# Varying a nanobody against PTS sugar transporter subunit IIC

The nanobody covered a largely hydrophobic helical surface and its neighbouring loops on PTS sugar transporter subunit IIC from a Hydrogenedentes bacterium. Every effect on binding described here is a prediction drawn from modelled structures, with nothing measured.

Target sequence: MLLGEILHRAVIKTDLEASTKDAAIAELVDSLIEAKDLTPNLRKPVLHALNARERSMSTGMEMGIALPHGTSPDITNLVGALGISTAGIEWQCLDDQPANLIMLLVLPRHEFQVHVRTLAGISHLLNEETFRTALINAPDADTILKLIRKEETGSIFDGFRKRFK

Starting nanobody: EVQLVESGGGLVQAGESLRLSCAASGSFSRIFYAGWYRQPPGKQREGVAAIIGFSIIVYAESVKGRFAISKANAKNTVYLQMNSLRPEDTAVYYCKVIISSPTYWGQGTQVTVSS

Backbone model:
Amino acid sequence: MLLGEILHRAVIKTDLEASTKDAAIAELVDSLIEAKDLTPNLRKPVLHALNARERSMSTGMEMGIALPHGTSPDITNLVGALGISTAGIEWQCLDDQPANLIMLLVLPRHEFQVHVRTLAGISHLLNEETFRTALINAPDADTILKLIRKEETGSIFDGFRKRFK
Amino acid sequence: EVQLVESGGGLVQAGESLRLSCAASGSFSRIFYAGWYRQPPGKQREGVAAIIGFSIIVYAESVKGRFAISKANAKNTVYLQMNSLRPEDTAVYYCKVIISSPTYWGQGTQVTVSS
């Protein structure tokens, strides 16, 4: 599943209000609920799963990226929310830099290959510095969506995803 | 050029634990993907656990809560801790690594779990 298929305007926060990891995770989950991608009764178990996963090993990568994720048995479709923090949020990232771009994912119970292909595709997409910088500096959610969808229609990206069948 | 060496397989009783290792040797900057796969007798190879981009972990449903993937950056080694083993975990276990371009597979290590 492509990131441009997961995201839509209502789940993109171009200026996160949160200044801590826990608050950012909650803000992004609440955006999913507001957008009706999650039902309100899933707030507590989804937050529990995300926070438990985060405590086992931080999802802070390098170059200002964090990818908080967890699974829920009560959803059938993968949902996600994207948040940008210009000031950055402490996420125990591998390079000791704060996270500026937080991509939150809630995954259904699915086959291993589906999860690997989706998550590897997203990680690869966000690993490119020029693209990442364009997302962080985008003026609105529509621009972010255009950038993501343009990047994902490239033949290079499609060839990369096939290595994770 | 990168070579992968799996180790830690063997024969154990149901309920016991094993830790598999995948040591990557050679000159490389960073592992983007490391995964464990298994091929049970008479079946196709299936995914077990993966680390993506250093921080994303995926498990097959059948092993969640029992298996844990980890890595030691200083040793360029990926681990699979397998707890509460069951006979259906019997398989040849393979390591898969992607560093930018080439994908590397190890030779496999046999794990047999008796009832």

Numbering runs sequentially along each chain, without an antibody scheme. At the start, CDR2 lay against target Phe112, Val116, Leu119 and Ala120 and reached the loops bearing Met57 and Leu94. CDR1 and CDR3 met target Phe160, Arg163 and Phe164.

All mutations were in the binder. Each variant was compared with the parent sequence, meaning the best design up to that point.

## 1. F28L/R30N

As a result of F28L/R30N, predicted affinity held about steady. CDR1 position 28 made no lasting contact as either residue. Asn30 gave up the salt bridge from Arg30 to target Glu62, suggesting that this charge pair contributed little. The parent sequence stayed.

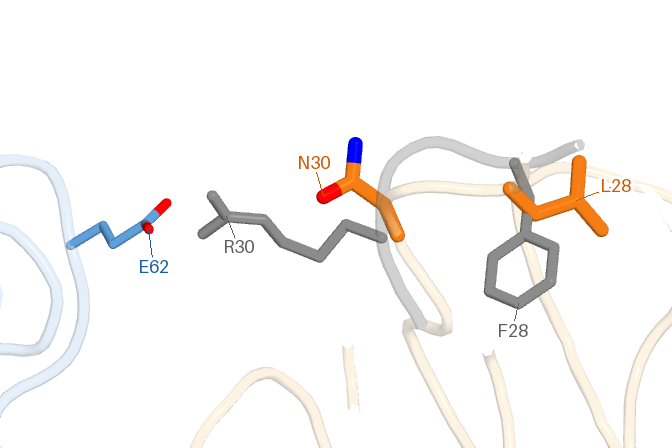
R30N and F28L are shown with target Glu62, with old side chains in gray, new ones in orange and target residues in blue. Here and below, any dashes link polar atoms that lie close in one sampled model; only those that persist from model to model count as bonds in the text.

## 2. I52L/Y59W

I'd call I52L/Y59W a predicted loss for binding. In CDR2, Ile52 had packed against target Val116, Leu119 and Ala120, while Tyr59 only grazed target Phe112. The discarded variant could not be placed reliably, so contacts could not reveal which mutation was responsible.

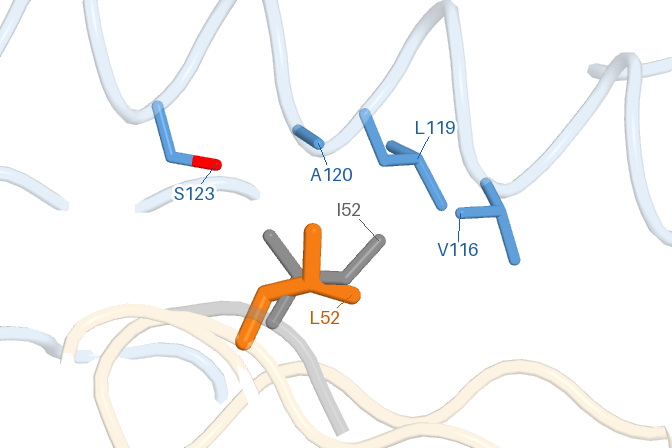
I52L is shown with target Val116, Leu119, Ala120 and Ser123.

## 3. Y33I/I57Q

Binding-wise, the Y33I/I57Q variant was predicted to be improved, and it became the parent sequence. In CDR1, Tyr33 had rested on target Val116 and Phe164, whereas Ile33 met Ala120, Phe160 and Phe164. In CDR2, Gln57 only brushed target Met57, where Ile57 had packed. A compact aliphatic residue at 33 may have suited the aromatic patch, though neither mutation was tested alone.

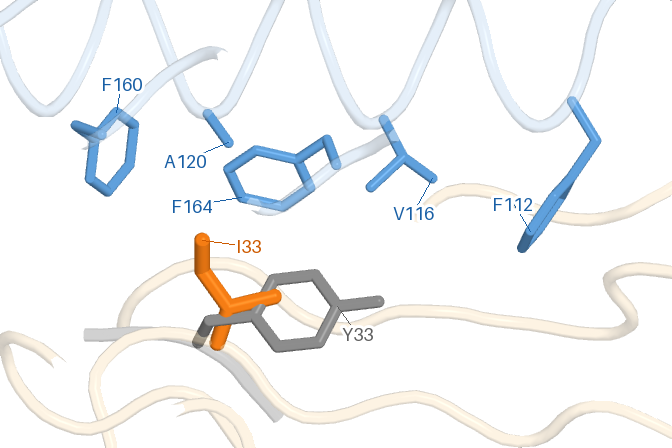
Y33I is shown with target Phe112, Val116, Ala120, Phe160 and Phe164.

## 4. F54W/V58I

My reading of the models is that F54W/V58I left binding essentially unchanged. In CDR2, Trp54 kept the contact with target Leu94 and added Glu62. Ile58 added target Leu119 to valine's partners, Phe112, His115 and Val116. Binder Ser101, however, lost its backbone hydrogen bond to target Arg163. The extra packing brought no net gain, and the parent sequence remained.

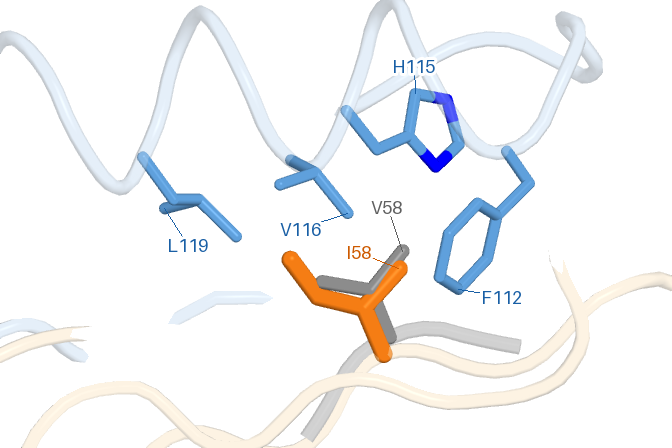
V58I is shown with target Phe112, His115, Val116 and Leu119.

## 5. S55V/V58W

S55V/V58W yielded a binder predicted to grip the target far less firmly than the parent sequence. Ser55 had made a backbone hydrogen bond to target Arg53, and Val58 had sat against the target helix carrying Phe112. No trustworthy binding geometry emerged. A branched valine in the loop or a bulky tryptophan against the helix could have caused crowding.

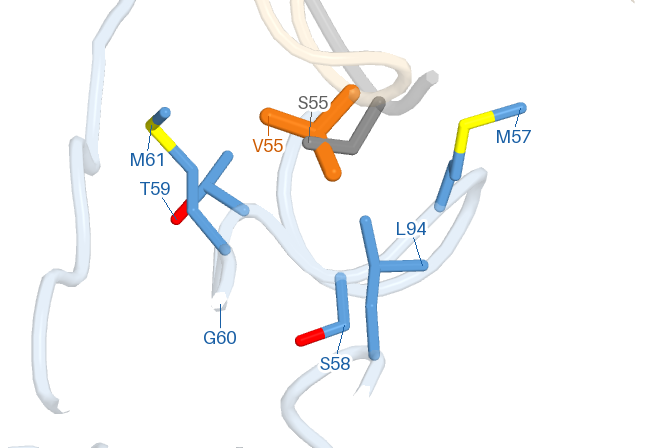
S55V is shown with target Met57, Ser58, Thr59, Gly60, Met61 and Leu94.

## 6. S55I/V58W

For S55I/V58W, the predicted call was sharply reduced binding. The same contacts of Ser55 and Val58 were at stake, and the placement was again uncertain. Both rejected variants combined Trp58 with a beta-branched residue at 55, so the two effects could not be separated.

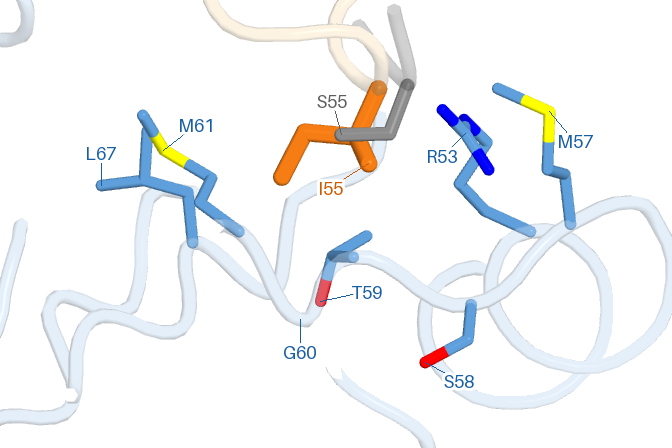
S55I is shown with target Arg53, Met57, Thr59, Met61 and Leu67.

## 7. F32L/A50N

As a result of F32L/A50N, predicted affinity fell steeply, and the variant was dropped. Phe32 in CDR1 had packed on target Ser123, His124 and Phe160, and Ala50 in CDR2 on target Val116. Without a dependable model the cause stayed open, although burying a polar amide against valine would plausibly be costly.

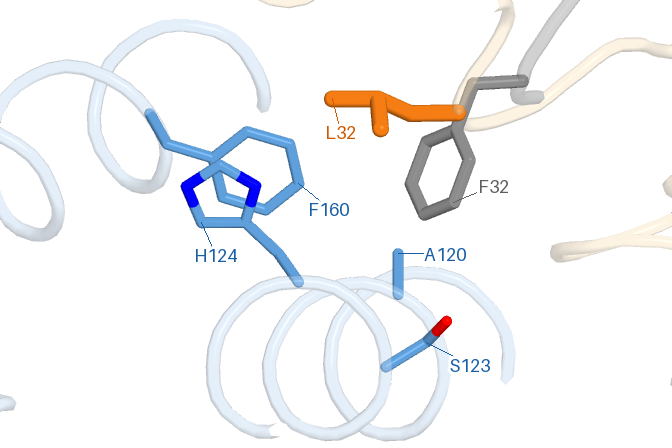
F32L is shown with target Ala120, Ser123, His124 and Phe160.

## 8. F54G/I56L/I99F/P102G

I'd call F54G/I56L/I99F/P102G a predicted win for binding, and all four mutations were carried forward. In CDR2, Leu56 packed on target Thr59, Met61 and Leu67, where Ile56 had met Leu67, His69 and Leu119. Gly54 gave up most of the packing on target Leu94. In CDR3, Phe99 newly grazed target Arg163, while position 102 still lacked a steady contact. Glycine's flexibility may have helped leucine settle against the target loop, but no mutation was isolated.

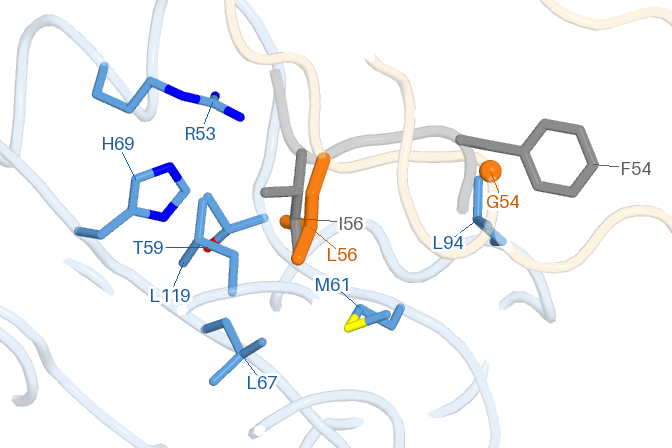
I56L and F54G are shown with target Thr59, Met61, Leu67, His69, Leu94 and Leu119.

## 9. F32I/I33M

Binding-wise, the F32I/I33M variant was modelled as stronger, and it became the parent sequence. Ile32 kept target Phe160 but let go of His124. Met33 packed on target Val116 instead of Ala120, Phe160 and Phe164, and binder Arg30 lost its salt bridge to target Glu62. These sparser contacts did not explain the gain.

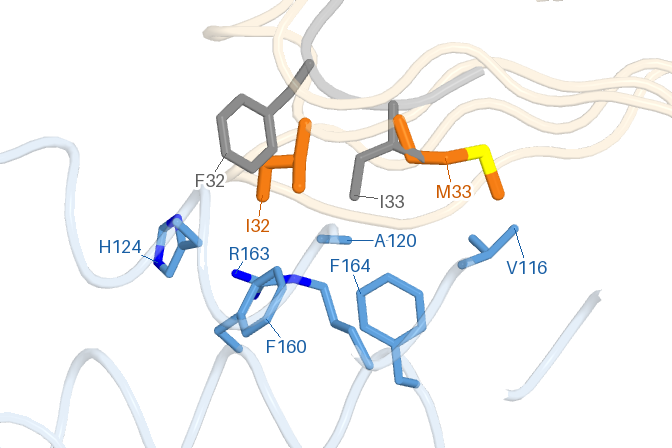
F32I and I33M are shown with target Val116, Ala120, His124, Phe160 and Phe164.

## 10. M33I/G53I

My guess from the models is that M33I/G53I greatly weakened binding. Ile33 kept target Val116 and regained Ala120 and Phe164. In CDR2, Ile53 only skimmed target Met61 and Ser123, as glycine had, plus Asn127, while binder Ile52 lost target Val116. Since Ile33 had served in earlier parents, replacing the glycine was the likelier problem. The parent sequence stayed.

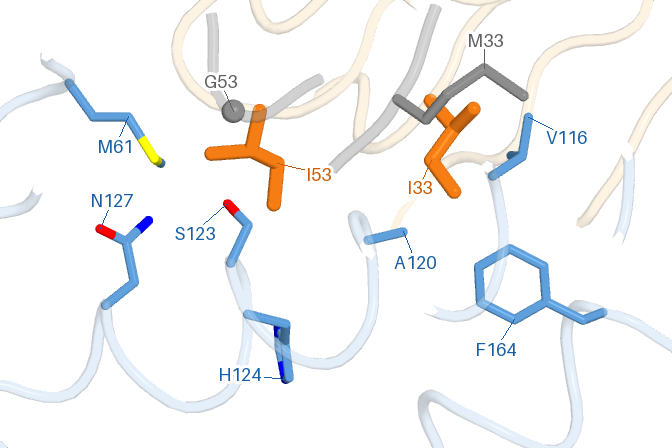
M33I and G53I are shown with target Met61, Val116, Ala120, Ser123, Asn127 and Phe164.

## 11. A50E/I52M/G53Y/S55V

A50E/I52M/G53Y/S55V produced a binder expected to hold the target much more loosely, and it was set aside. Ala50 had packed on target Phe112, Ile52 on the same helix and Ser55 on target Leu94, while Gly53 made only light contact. The variant had no credible placement. Charge beside phenylalanine and bulk in place of glycine were both plausible causes.

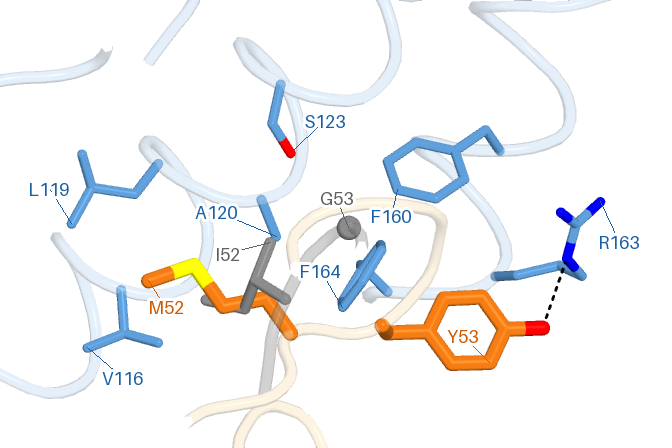
I52M and G53Y are shown with target Val116, Leu119, Ala120, Ser123 and Phe160.

## 12. R30Y/S100E

With R30Y/S100E, the prediction was little change in binding. Tyr30 lost arginine's hydrogen bond to target His124 and merely brushed Asn127. In CDR3, Glu100 packed on target His124 and kept serine's backbone hydrogen bond to target Arg163, a kind of bond that many residues can supply. The parent sequence was retained.

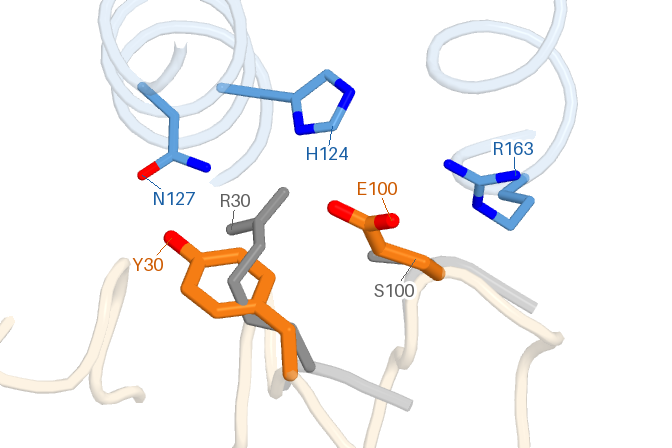
S100E and R30Y are shown with target His124, Asn127 and Arg163.

## 13. S55T/V58S

As a result of S55T/V58S, computed affinity decreased. Thr55 kept target Leu94, added Thr59 and Met61, and hydrogen-bonded to the backbone of target Ser58. Binder Ser58 kept target Phe112 but lost Val116, and binder Ser100 lost its bond to target Arg163. Weaker hydrophobic packing at 58 may have outweighed the additions, and the variant was dropped.

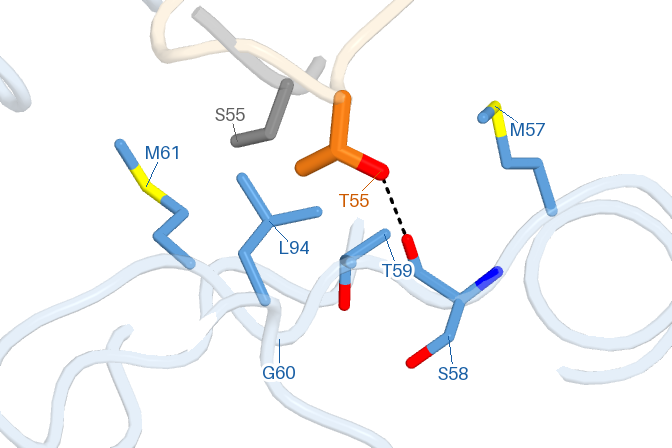
S55T is shown with target Ser58, Thr59, Met61 and Leu94.

## 14. R30H/I52M/Q57D/I98Q

I'd call R30H/I52M/Q57D/I98Q a heavy predicted loss for binding. The binder shifted, and Asp57 traded packing on target Met57 for a salt bridge to Arg53 and hydrogen bonds to His69. His30 lost target His124, Met52 lost target Val116, and Gln98 in CDR3 still lay on target Phe164. Binder Leu56 left target Thr59 and Met61. The new polar bonds apparently could not repay the lost packing, so the parent sequence stood.

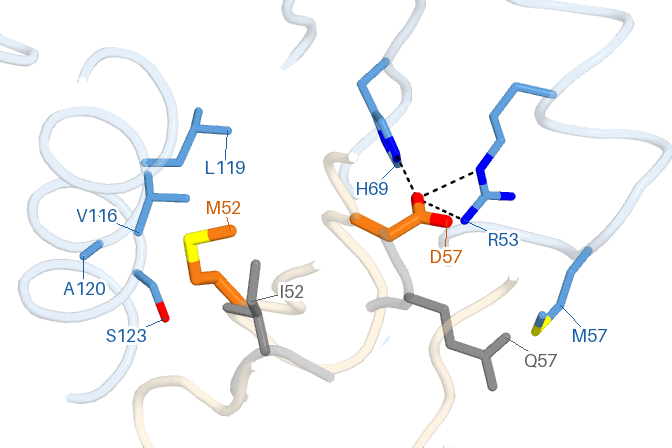
I52M and Q57D are shown with target Arg53, Met57, His69, Val116, Leu119 and Ala120.

## 15. I52L/S100T

Binding-wise, the I52L/S100T variant was predicted to be impaired, and it was not kept. Leu52 still met target Val116, Leu119 and Ala120, and Thr100 kept the backbone bond to target Arg163, so the contacts offered no explanation. Every variant replacing Ile52 had fared worse, hinting that its exact shape mattered.

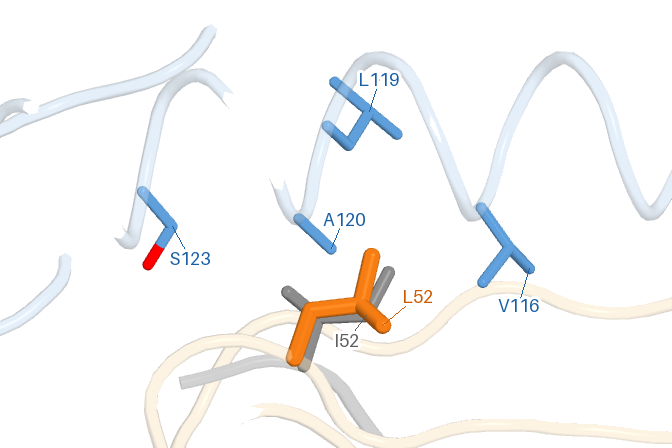
I52L is shown with target Val116, Leu119, Ala120 and Ser123.

## 16. G53L/L56T/K96N/G102Y

My reading is that G53L/L56T/K96N/G102Y severely weakened predicted binding. The binder moved, and Leu53 took over target Met61 and Leu67 from position 56, where threonine instead hydrogen-bonded to target Arg53 and His69. In CDR3, Asn96 and Tyr102 made no lasting contact. Binder Ile32 lost target Phe160, and Ile52 lost target Ala120. Bulk at 53 may have displaced the loop, and the variant was discarded.

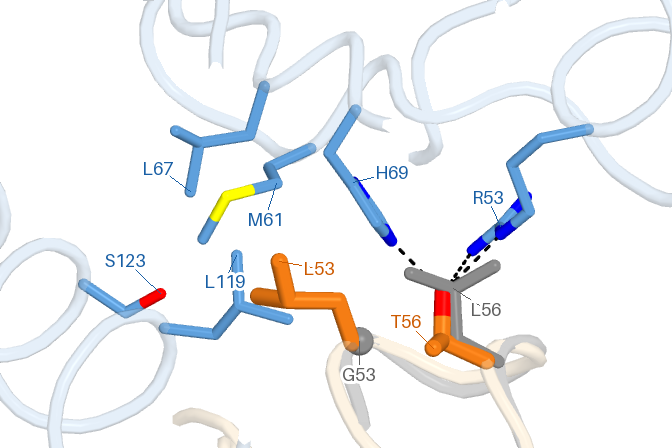
L56T and G53L are shown with target Arg53, Met61, Leu67 and His69, with the old binder laid onto the new pose.

## 17. I32M/G54Y

I32M/G54Y gave a binder predicted to grip less firmly than the parent sequence, which stayed. Met32 packed on target Phe160 as isoleucine had, and Tyr54 restored packing on target Leu94. The contacts did not account for the decline, though the loop may have missed glycine's flexibility.

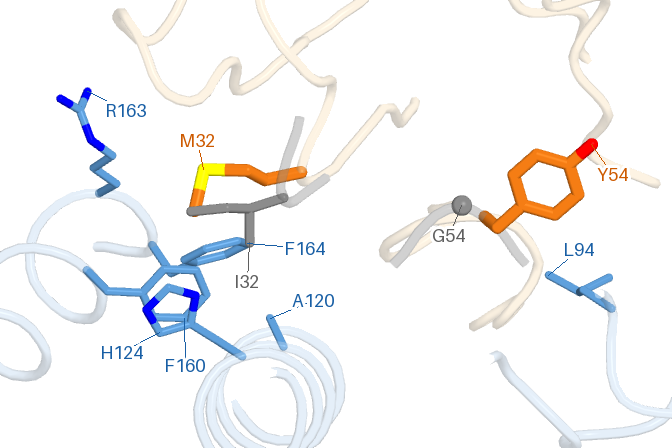
I32M and G54Y are shown with target Leu94, His124, Phe160 and Phe164.

## 18. S55G/Q57A

For S55G/Q57A, the predicted call was roughly unchanged binding. Gly55 loosened the contact with target Leu94, while Ala57 kept target Met57 and added a backbone hydrogen bond to target Arg53. Small residues seemed acceptable at both positions, but the parent sequence was kept.

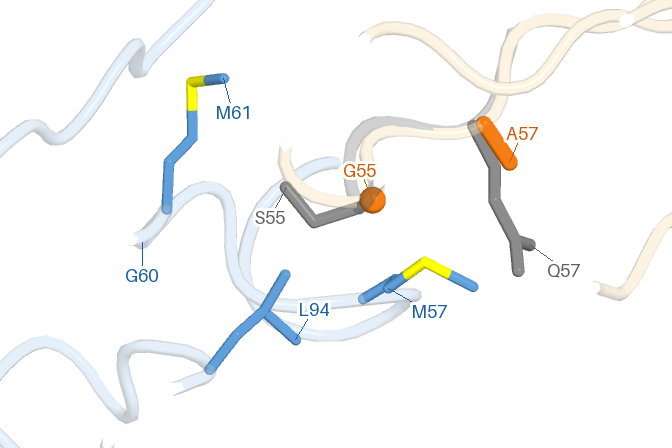
Q57A and S55G are shown with target Met57, Gly60, Met61 and Leu94.

## The resulting design

Variant 9 was the best overall, with a confidently modelled interface and far stronger predicted binding than the start. It carried F32I/Y33M/F54G/I56L/I57Q/I99F/P102G.

Final nanobody: EVQLVESGGGLVQAGESLRLSCAASGSFSRIIMAGWYRQPPGKQREGVAAIIGGSLQVYAESVKGRFAISKANAKNTVYLQMNSLRPEDTAVYYCKVIFSSGTYWGQGTQVTVSS

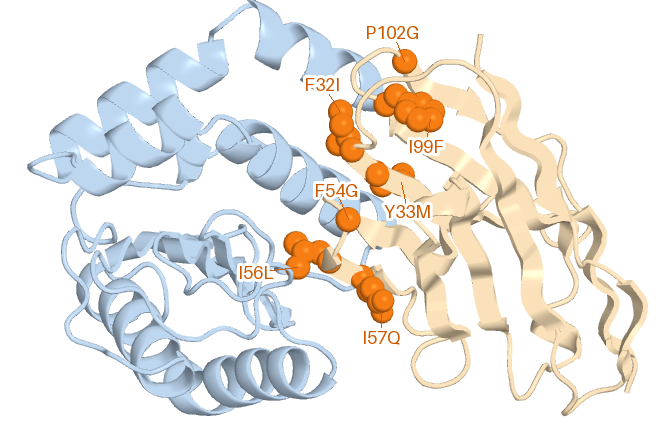
The whole final complex is shown with the target in pale blue, the binder in pale orange and side chains that differ from the start as orange spheres.

## What this target wants from a binder

The predictions favored a hydrophobic interface built from modestly sized side chains, although mutations always came in groups, so each preference is an inference. Against the target helix running from Phe112 to Ala120, they favored binder Ala50, Ile52 and valine or isoleucine at 58, supported by Met33 and framework Tyr37. Binder Leu56 suited target Thr59, Met61, Leu67 and Leu119. Binder Ile32 and Ile98 covered target Phe160 and Phe164, while the backbone at 100 bonded to target Arg163.

In CDR2, the models favored glycine at 53 and 54 and serine or glycine at 55. Binder positions 30, 57 and 100 tolerated some variety. The predictions argued against replacing Ile52 or Gly53, polar residues at 50, beta-branching at 55, tryptophan or serine at 58, and trading hydrophobic packing for extra polar bonds.